# Reading an antibody interface on CcdA

The starting design is an antibody Fv modelled against the bacterial cytochrome C biogenesis protein CcdA, which it meets mainly through its heavy-chain loops. All structures and binding effects here are computed, not measured.

Target sequence: MSKIIVIFVTASSLDEARKIGQTLVEEGLVACCNIVQMVESIFKWQGKLNIEREVLMIFKTREEKFDTVEKRIKQLHSYEVPEIIAIPITQGSKSYLDWVVNQVTA

Starting design: VH: EVQLVQSGAEVKKPGASVKVSCKASGYTKIGFYIHWVRQAPGQGLEWIGGIQALTGTAYYRRKFQGRVTMTADTSTSTVYMELSSLRSEDTAVYYCARVRHNRRGSYRYFDYWGQGTLVTVSS VL: DVQVTQSPSSLSASVGDRVTITCRSSQSLTDIYGNNDLSWYLHKPGKAPQLLIYDTSNRASGVPDRFSGSGSGTDFTLTISSLQPEDFATYYCLQTLENLATFGQGTKVEIK

Co-folded model of the target and the binder:
């Protein structure tokens, strides 16, 4: 049985997030994309503290798709080093998880 | 190595349009931003506008609004700038440049530049 | 539109001189998080512009440490601590705010 993961990706703008999300869904790489339209990100970059407004994308897909999804996001993303991290879904409604599996291409 | 390669020099009459291309080679990313900058003879650098290649979203300096259109073809990693209703003062070298966003998006600067395209507008 | 004014418009200097160029914007370039999006470029005739300094004070890869940048808000400075023969060029500051950009008018550094 395929394991299902949640992939988190931040982006610089809502337009960027919408285009990435739409592309991955249309290509069957992910079942869906939820977009949180504004997060504040606090981090160091090149020795300097940064506070930025970003957009958070939340994808659901099969675990075995991670490498393909990562490569595709890196092509589409404006960031040099985009944040792309995953966690496993340990529990979920069966009907929803079945739907996720059915939306992702083999 | 990333290179931005522009189309060749153009000679145009007043009132015509010109379309300059900028192709990213040695680079597989299509989510980049390309901005356009020109320098007329004896003048400084002048920012024209920019486009995000992935989304097609463009931003123009007010001076050029209505005369400039920027488009992107992600399948060829090519961006275009079209300037219409040309005048003699549009004679310039036109540069494309890649805008680098840091990992978190706030620092914007032009790190790679095309070789320049001379556009001459003369009657 | 944000206006950006460089000073001086031109200067004459000798190899080894310390050169200071200023850039002033019509409005603060400091965002609500304290970031200042100002960069500096070198431009020689017949060549594409070259990035020197980004984010006010960070040297681009391969830029010698004689180049330094500083400032915040509306006032920014590029300093060349000891001018070299290859440094005779025109220098521009660039502000980028909200996906819009404005160059200063340029500072031509000429050999005395």

Numbering runs sequentially along each chain. Heavy-chain CDR-H1 lies along target Lys74 to Tyr79, where a helix gives way to a loop. CDR-H2 rests on helical target residues Asp15, Lys19 and Leu76, while CDR-H3 reaches target Phe43, Trp45 and several glutamates. Light-chain CDR-L1 touches the strand carrying target Ile51.

Each trial is compared with the template, meaning the best design so far.

## 1. Heavy-chain L54R + R104Y

Heavy-chain Leu54 rests against target Lys19 and Leu76. Heavy-chain Arg104 forms salt bridges with target Glu54 and Glu83, hydrogen-bonds to Thr10 and touches Phe43. Does L54R + R104Y do anything to binding at all?

Yes, it greatly weakens predicted binding, and the template stays. No reliable pose emerges. Lost hydrophobic packing and lost charge pairing are both plausible causes, but the trial cannot separate them.

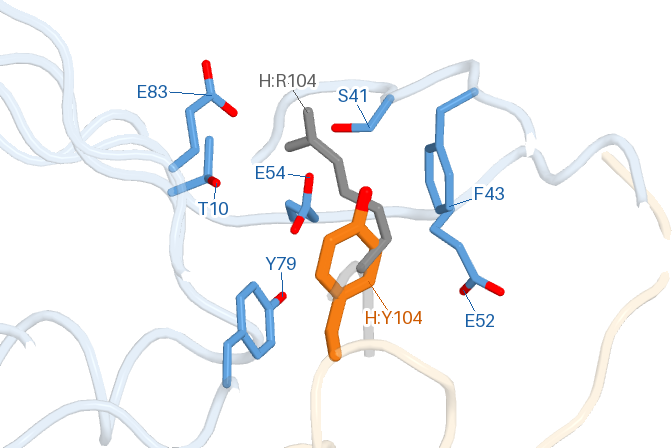
Heavy-chain R104Y, with the old side chain gray, the new one orange, and target residues including Phe43, Glu54 and Glu83 blue. Throughout, dashed lines are the polar contacts of just the one model drawn; the description keeps to bonds found in a majority of the models.

## 2. Heavy-chain G31H

Heavy-chain Gly31 shares a backbone hydrogen bond with target Gln75. Will G31H let the binder engage the target more strongly?

No, less strongly, according to the prediction, so glycine stays. The new contacts are uncertain. A ring may crowd a spot where the backbones approach closely.

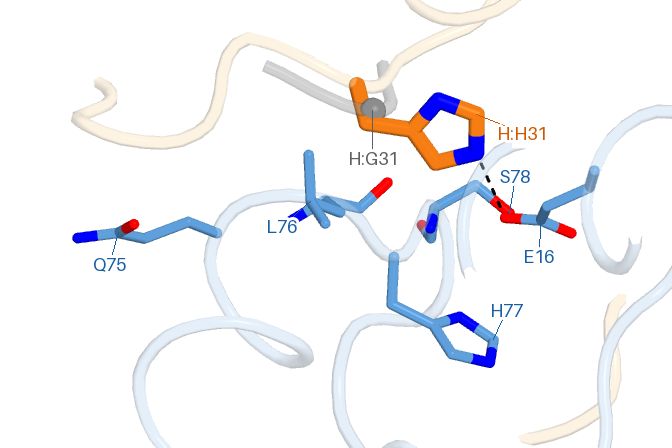
Heavy-chain G31H beside target Gln75, Leu76 and His77.

## 3. Heavy-chain G31R

Arginine, long and flexible, replaces the same glycine beside target Gln75. Is binding enhanced by G31R?

No, predicted binding is diminished, and the template is unchanged. The variant cannot be placed with confidence, but side-chain flexibility apparently does not make up for losing glycine.

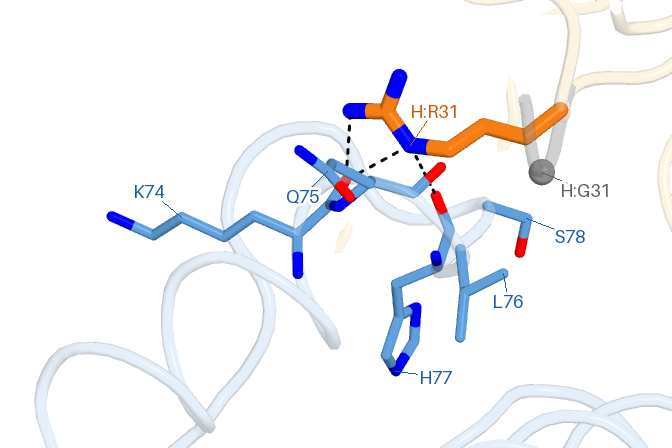
Heavy-chain G31R beside target Lys74, Gln75 and Leu76.

## 4. Heavy-chain G31H + R103L

Heavy-chain Gly31 bonds to the backbone of target Gln75, and heavy-chain Arg103 leans on target Trp45. Is there any binding penalty from G31H + R103L?

Yes, a large predicted penalty, so neither swap is kept. There is no dependable pose to inspect. Since G31H alone costs less, leucine seems to add harm, at least in this pairing.

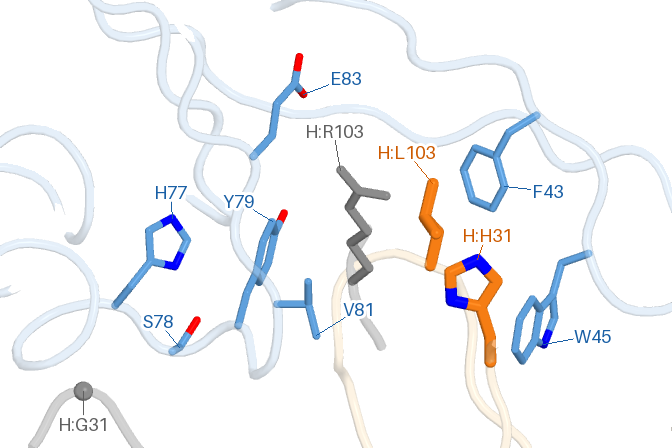
Heavy-chain G31H + R103L with target Phe43, Trp45, His77 and Ser78.

## 5. Heavy-chain G31L

Leucine puts a nonpolar side chain where heavy-chain Gly31 meets target Gln75. Would G31L hurt how this binder sticks?

Yes, it is predicted to hurt, and glycine remains. The pose is again uncertain. Aromatic, charged and aliphatic replacements all lose ground, suggesting that this position needs glycine's small size or backbone freedom.

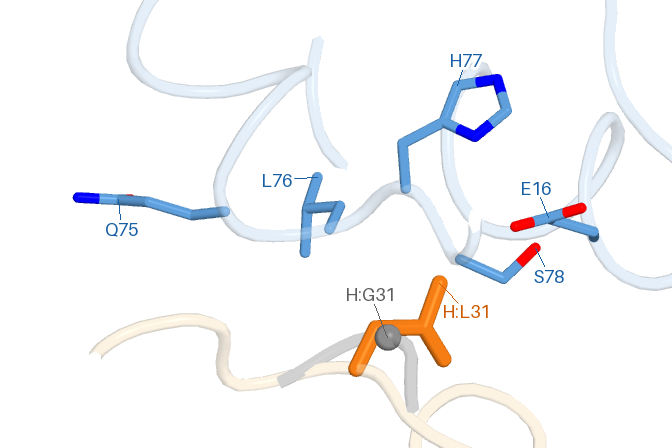
Heavy-chain G31L near target Glu16, Gln75 and Leu76.

## 6. Light-chain Y33V

Light-chain Tyr33 hydrogen-bonds to target Glu40 and lies against Ile51 and Glu52. If Y33V were adopted, would it be worth keeping for binding?

Not especially; predicted binding barely changes, and the template stands. Valine loses the hydrogen bond and settles against target Leu49, Asn50 and Ile51. New hydrogen bonds join light-chain Asn35 to target Asn50 and the backbone of heavy-chain Arg104 to target Tyr79, perhaps offsetting the loss.

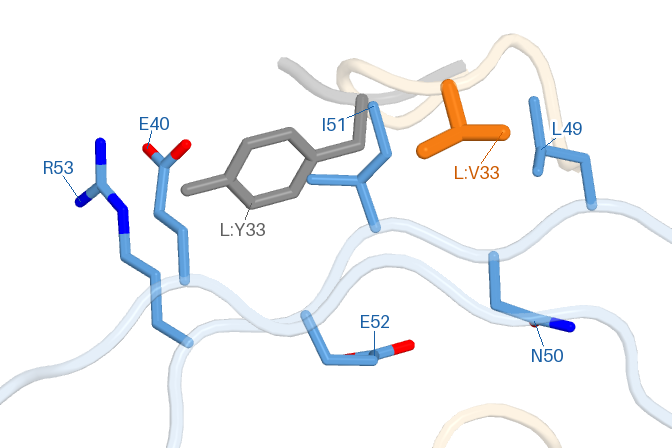
Light-chain Y33V with target Glu40, Leu49, Asn50 and Ile51.

## 7. Heavy-chain K29Q

Heavy-chain Lys29 hydrogen-bonds to the target backbone at Lys74, His77 and Tyr79, and touches Ser78. Does K29Q affect binding at all?

Not really; it is predicted to be neutral and is not adopted. Glutamine keeps only the bond to target His77, suggesting that lysine's charge and extra contacts bring little net benefit.

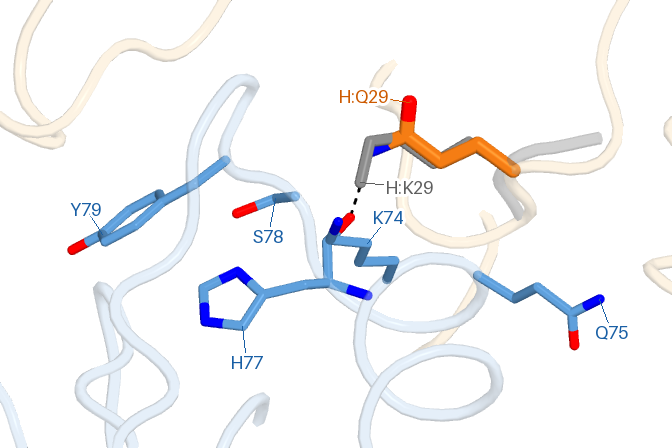
Heavy-chain K29Q beside target Lys74, His77 and Tyr79.

## 8. Heavy-chain L54E

Heavy-chain Leu54 sits against target Lys19 and Leu76. Will L54E let the binder engage more strongly?

No, far less strongly in the prediction, so leucine stays. No trustworthy pose results. Glutamate could in principle pair with target Lys19, but this site probably favors nonpolar contact with Leu76 and the lysine's carbon chain. That also fits trial 1, which puts arginine here.

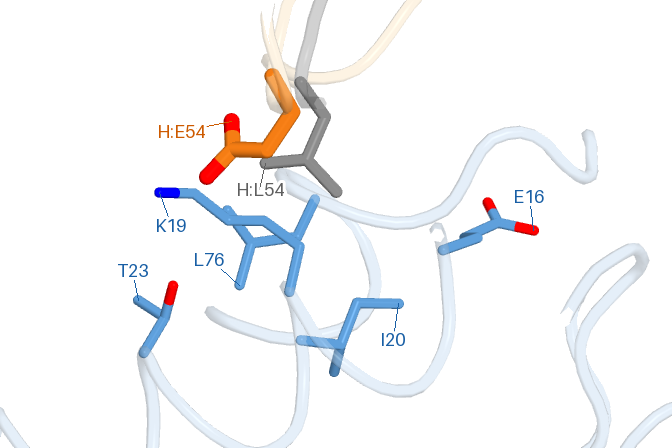
Heavy-chain L54E overlaid on the template's pose, near target Lys19, Ile20 and Leu76.

## 9. Light-chain Y33E

Light-chain Tyr33 contacts target Glu40, Ile51 and Glu52. Is binding enhanced by the Y33E variant?

No, predicted binding is essentially unaltered, and tyrosine stays. Glutamate still touches target Ile51 and Glu52 but loses the bond to Glu40. Together with the valine result, this suggests a tolerant position.

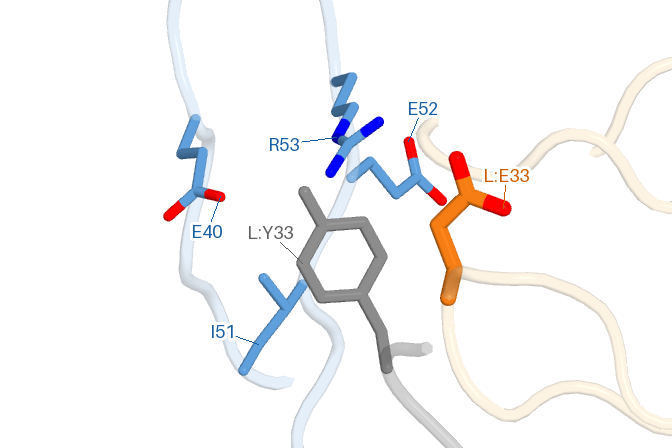
Light-chain Y33E with target Glu40, Ile51 and Glu52.

## 10. Heavy-chain K29S + N102P

Heavy-chain Lys29 bonds to the target backbone around His77, while heavy-chain Asn102 only grazes target Trp45 and Tyr79. Any binding penalty from K29S + N102P?

None; it is a predicted bonus, and the pair joins the template. Serine bonds to the backbone of target Gln75 and His77 and nestles against Gln75, while proline just brushes Tyr79. Heavy-chain Arg108 gains a salt bridge with target Glu52, and heavy-chain Gly31 loses its backbone bond. Serine may fit the helix end better, or proline may stiffen CDR-H3; neither swap is tested alone.

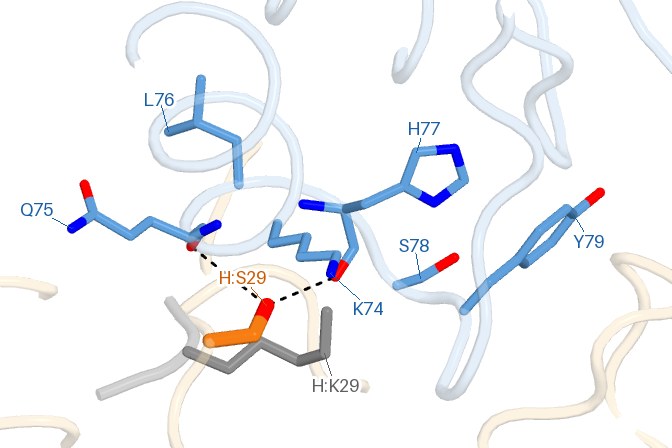
Heavy-chain K29S beside target Gln75 and His77.

## 11. Heavy-chain R103F

Heavy-chain Arg103 lies against target Trp45. Would R103F hurt how the binder sticks?

No, it is actually predicted to help, and it enters the template. Phenylalanine contacts target Phe43, Trp45 and Val81, a hydrophobic patch that probably suits an aromatic ring better than a charged group. Heavy-chain His101 gains contact with target Tyr79 and a backbone bond with Glu80. Heavy-chain Arg104 adds a hydrogen bond to target Ser41, though heavy-chain Arg108 loses its salt bridge.

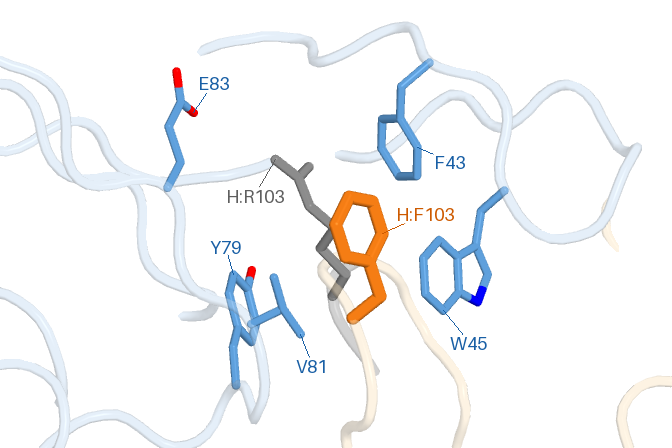
Heavy-chain R103F with target Phe43, Trp45 and Val81.

## 12. Heavy-chain H101K

Heavy-chain His101 hydrogen-bonds to target Ser78, rests on Ser78 and Tyr79, and pairs backbones with Glu80. Would H101K be worth keeping?

Yes, predicted binding improves, and the template takes it. Lysine retains the packing and backbone bond but drops the hydrogen bond to target Ser78, so the contacts do not explain the gain. Positive charge may suit the acidic surroundings.

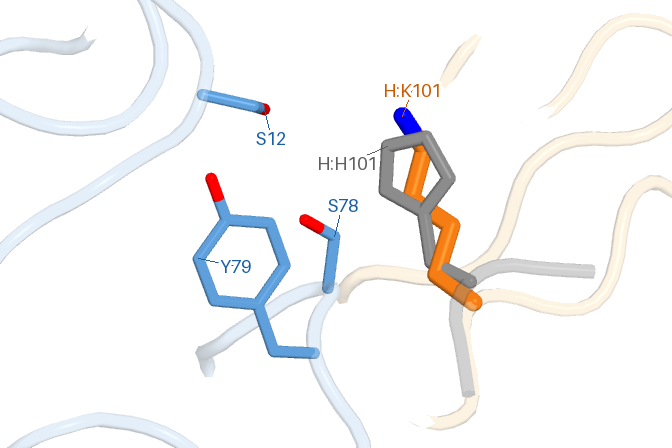
Heavy-chain H101K near target Ser12, Ser78 and Tyr79.

## 13. Heavy-chain I30N + F103L

Heavy-chain Ile30 touches target Leu76 and shares a backbone bond with Gln75. Heavy-chain Phe103 covers target Phe43, Trp45 and Val81. Does I30N + F103L do anything to binding?

Yes, it sharply weakens predicted binding, and both swaps are dropped. Asparagine keeps the backbone bond but leaves target Leu76, and leucine no longer reaches Phe43. Hydrogen bonds appear from heavy-chain Gly31 to target Leu76 and from light-chain Tyr54 to target Gln46. Lost nonpolar packing probably outweighs them, though either swap could be responsible.

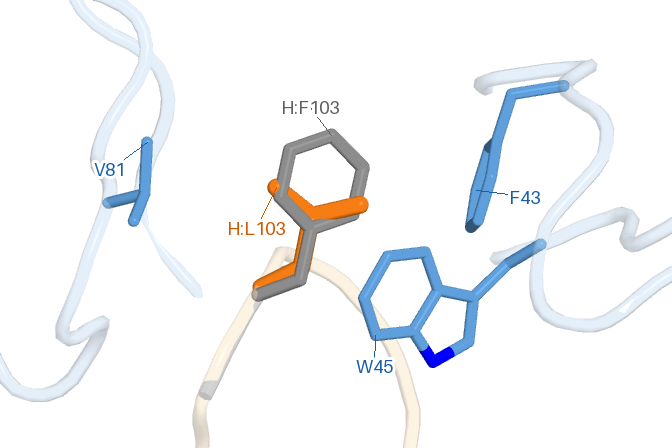
Heavy-chain F103L with target Phe43, Trp45 and Val81.

## 14. Heavy-chain T57S

Heavy-chain Thr57 hydrogen-bonds to target Asp15. Will T57S let the binder engage more strongly?

No, it is expected to bind about as strongly, so threonine stays. Serine preserves the bond, suggesting that threonine's methyl group contributes little.

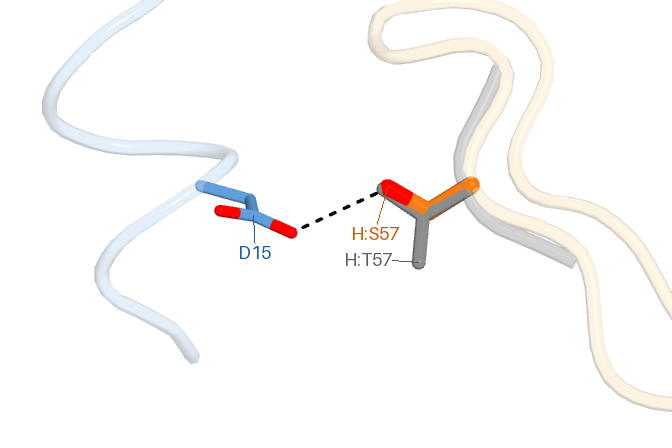
Heavy-chain T57S beside target Asp15.

## 15. Heavy-chain G105K

Heavy-chain Gly105 makes only glancing contact with target Phe43, Glu52 and Tyr79. Is binding enhanced by G105K?

Yes, predicted binding is enhanced, and lysine joins the template. It lies against target Asn50 and hydrogen-bonds to it. Heavy-chain Tyr33 and the backbone of heavy-chain Ser106 gain bonds to target Ser12 and Glu52, respectively, and heavy-chain Pro102 settles onto target Trp45. Light-chain Tyr33 loses its bond to target Glu40. The gain plausibly comes from reaching more of the target's strand.

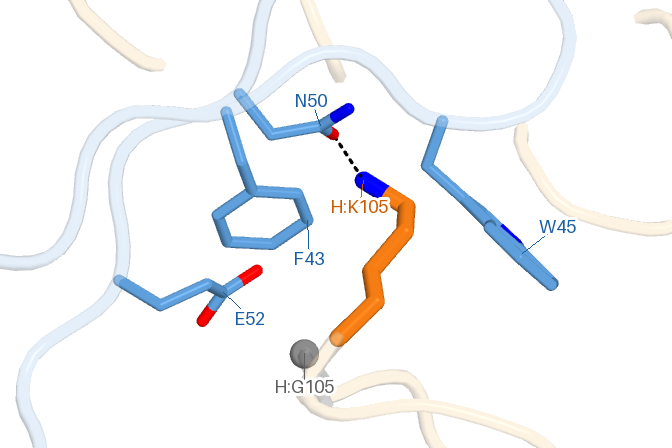
Heavy-chain G105K with target Phe43, Asn50 and Glu52.

## What the target favors

The best design carries heavy-chain K29S + H101K + N102P + R103F + G105K and is predicted to bind far better than the start, with a confidently modelled interface.

Final design: VH: EVQLVQSGAEVKKPGASVKVSCKASGYTSIGFYIHWVRQAPGQGLEWIGGIQALTGTAYYRRKFQGRVTMTADTSTSTVYMELSSLRSEDTAVYYCARVRKPFRKSYRYFDYWGQGTLVTVSS VL: DVQVTQSPSSLSASVGDRVTITCRSSQSLTDIYGNNDLSWYLHKPGKAPQLLIYDTSNRASGVPDRFSGSGSGTDFTLTISSLQPEDFATYYCLQTLENLATFGQGTKVEIK

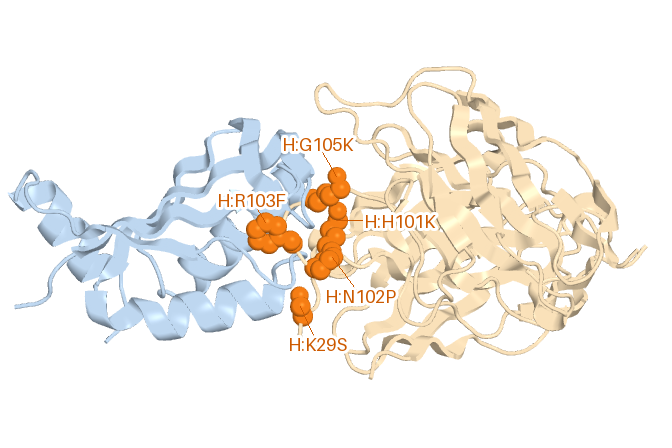
The final complex, with the target pale blue, the binder pale orange and side chains that differ from the start as orange spheres.

The predictions favor a CDR-H3 that combines aromatic packing with positive charge. Heavy-chain Phe103 covers target Phe43, Trp45 and Val81, while heavy-chain Arg100 pairs with target Glu80 and heavy-chain Arg104 with target Glu54 and Glu83. Lysines are favored at heavy-chain positions 101 and 105, as is the combination of Ser29 and Pro102.

Against the target's helices, the favored design keeps glycine at heavy-chain position 31 and nonpolar heavy-chain Ile30 and Leu54 around target Leu76. Light-chain position 33 tolerates valine or glutamate, and heavy-chain position 57 accepts serine.

The predictions argue against bulk at heavy-chain position 31 and charge at 54. On the evidence of paired swaps only, they also discourage a polar residue at heavy-chain position 30, leucine at 103 and giving up arginine at 104.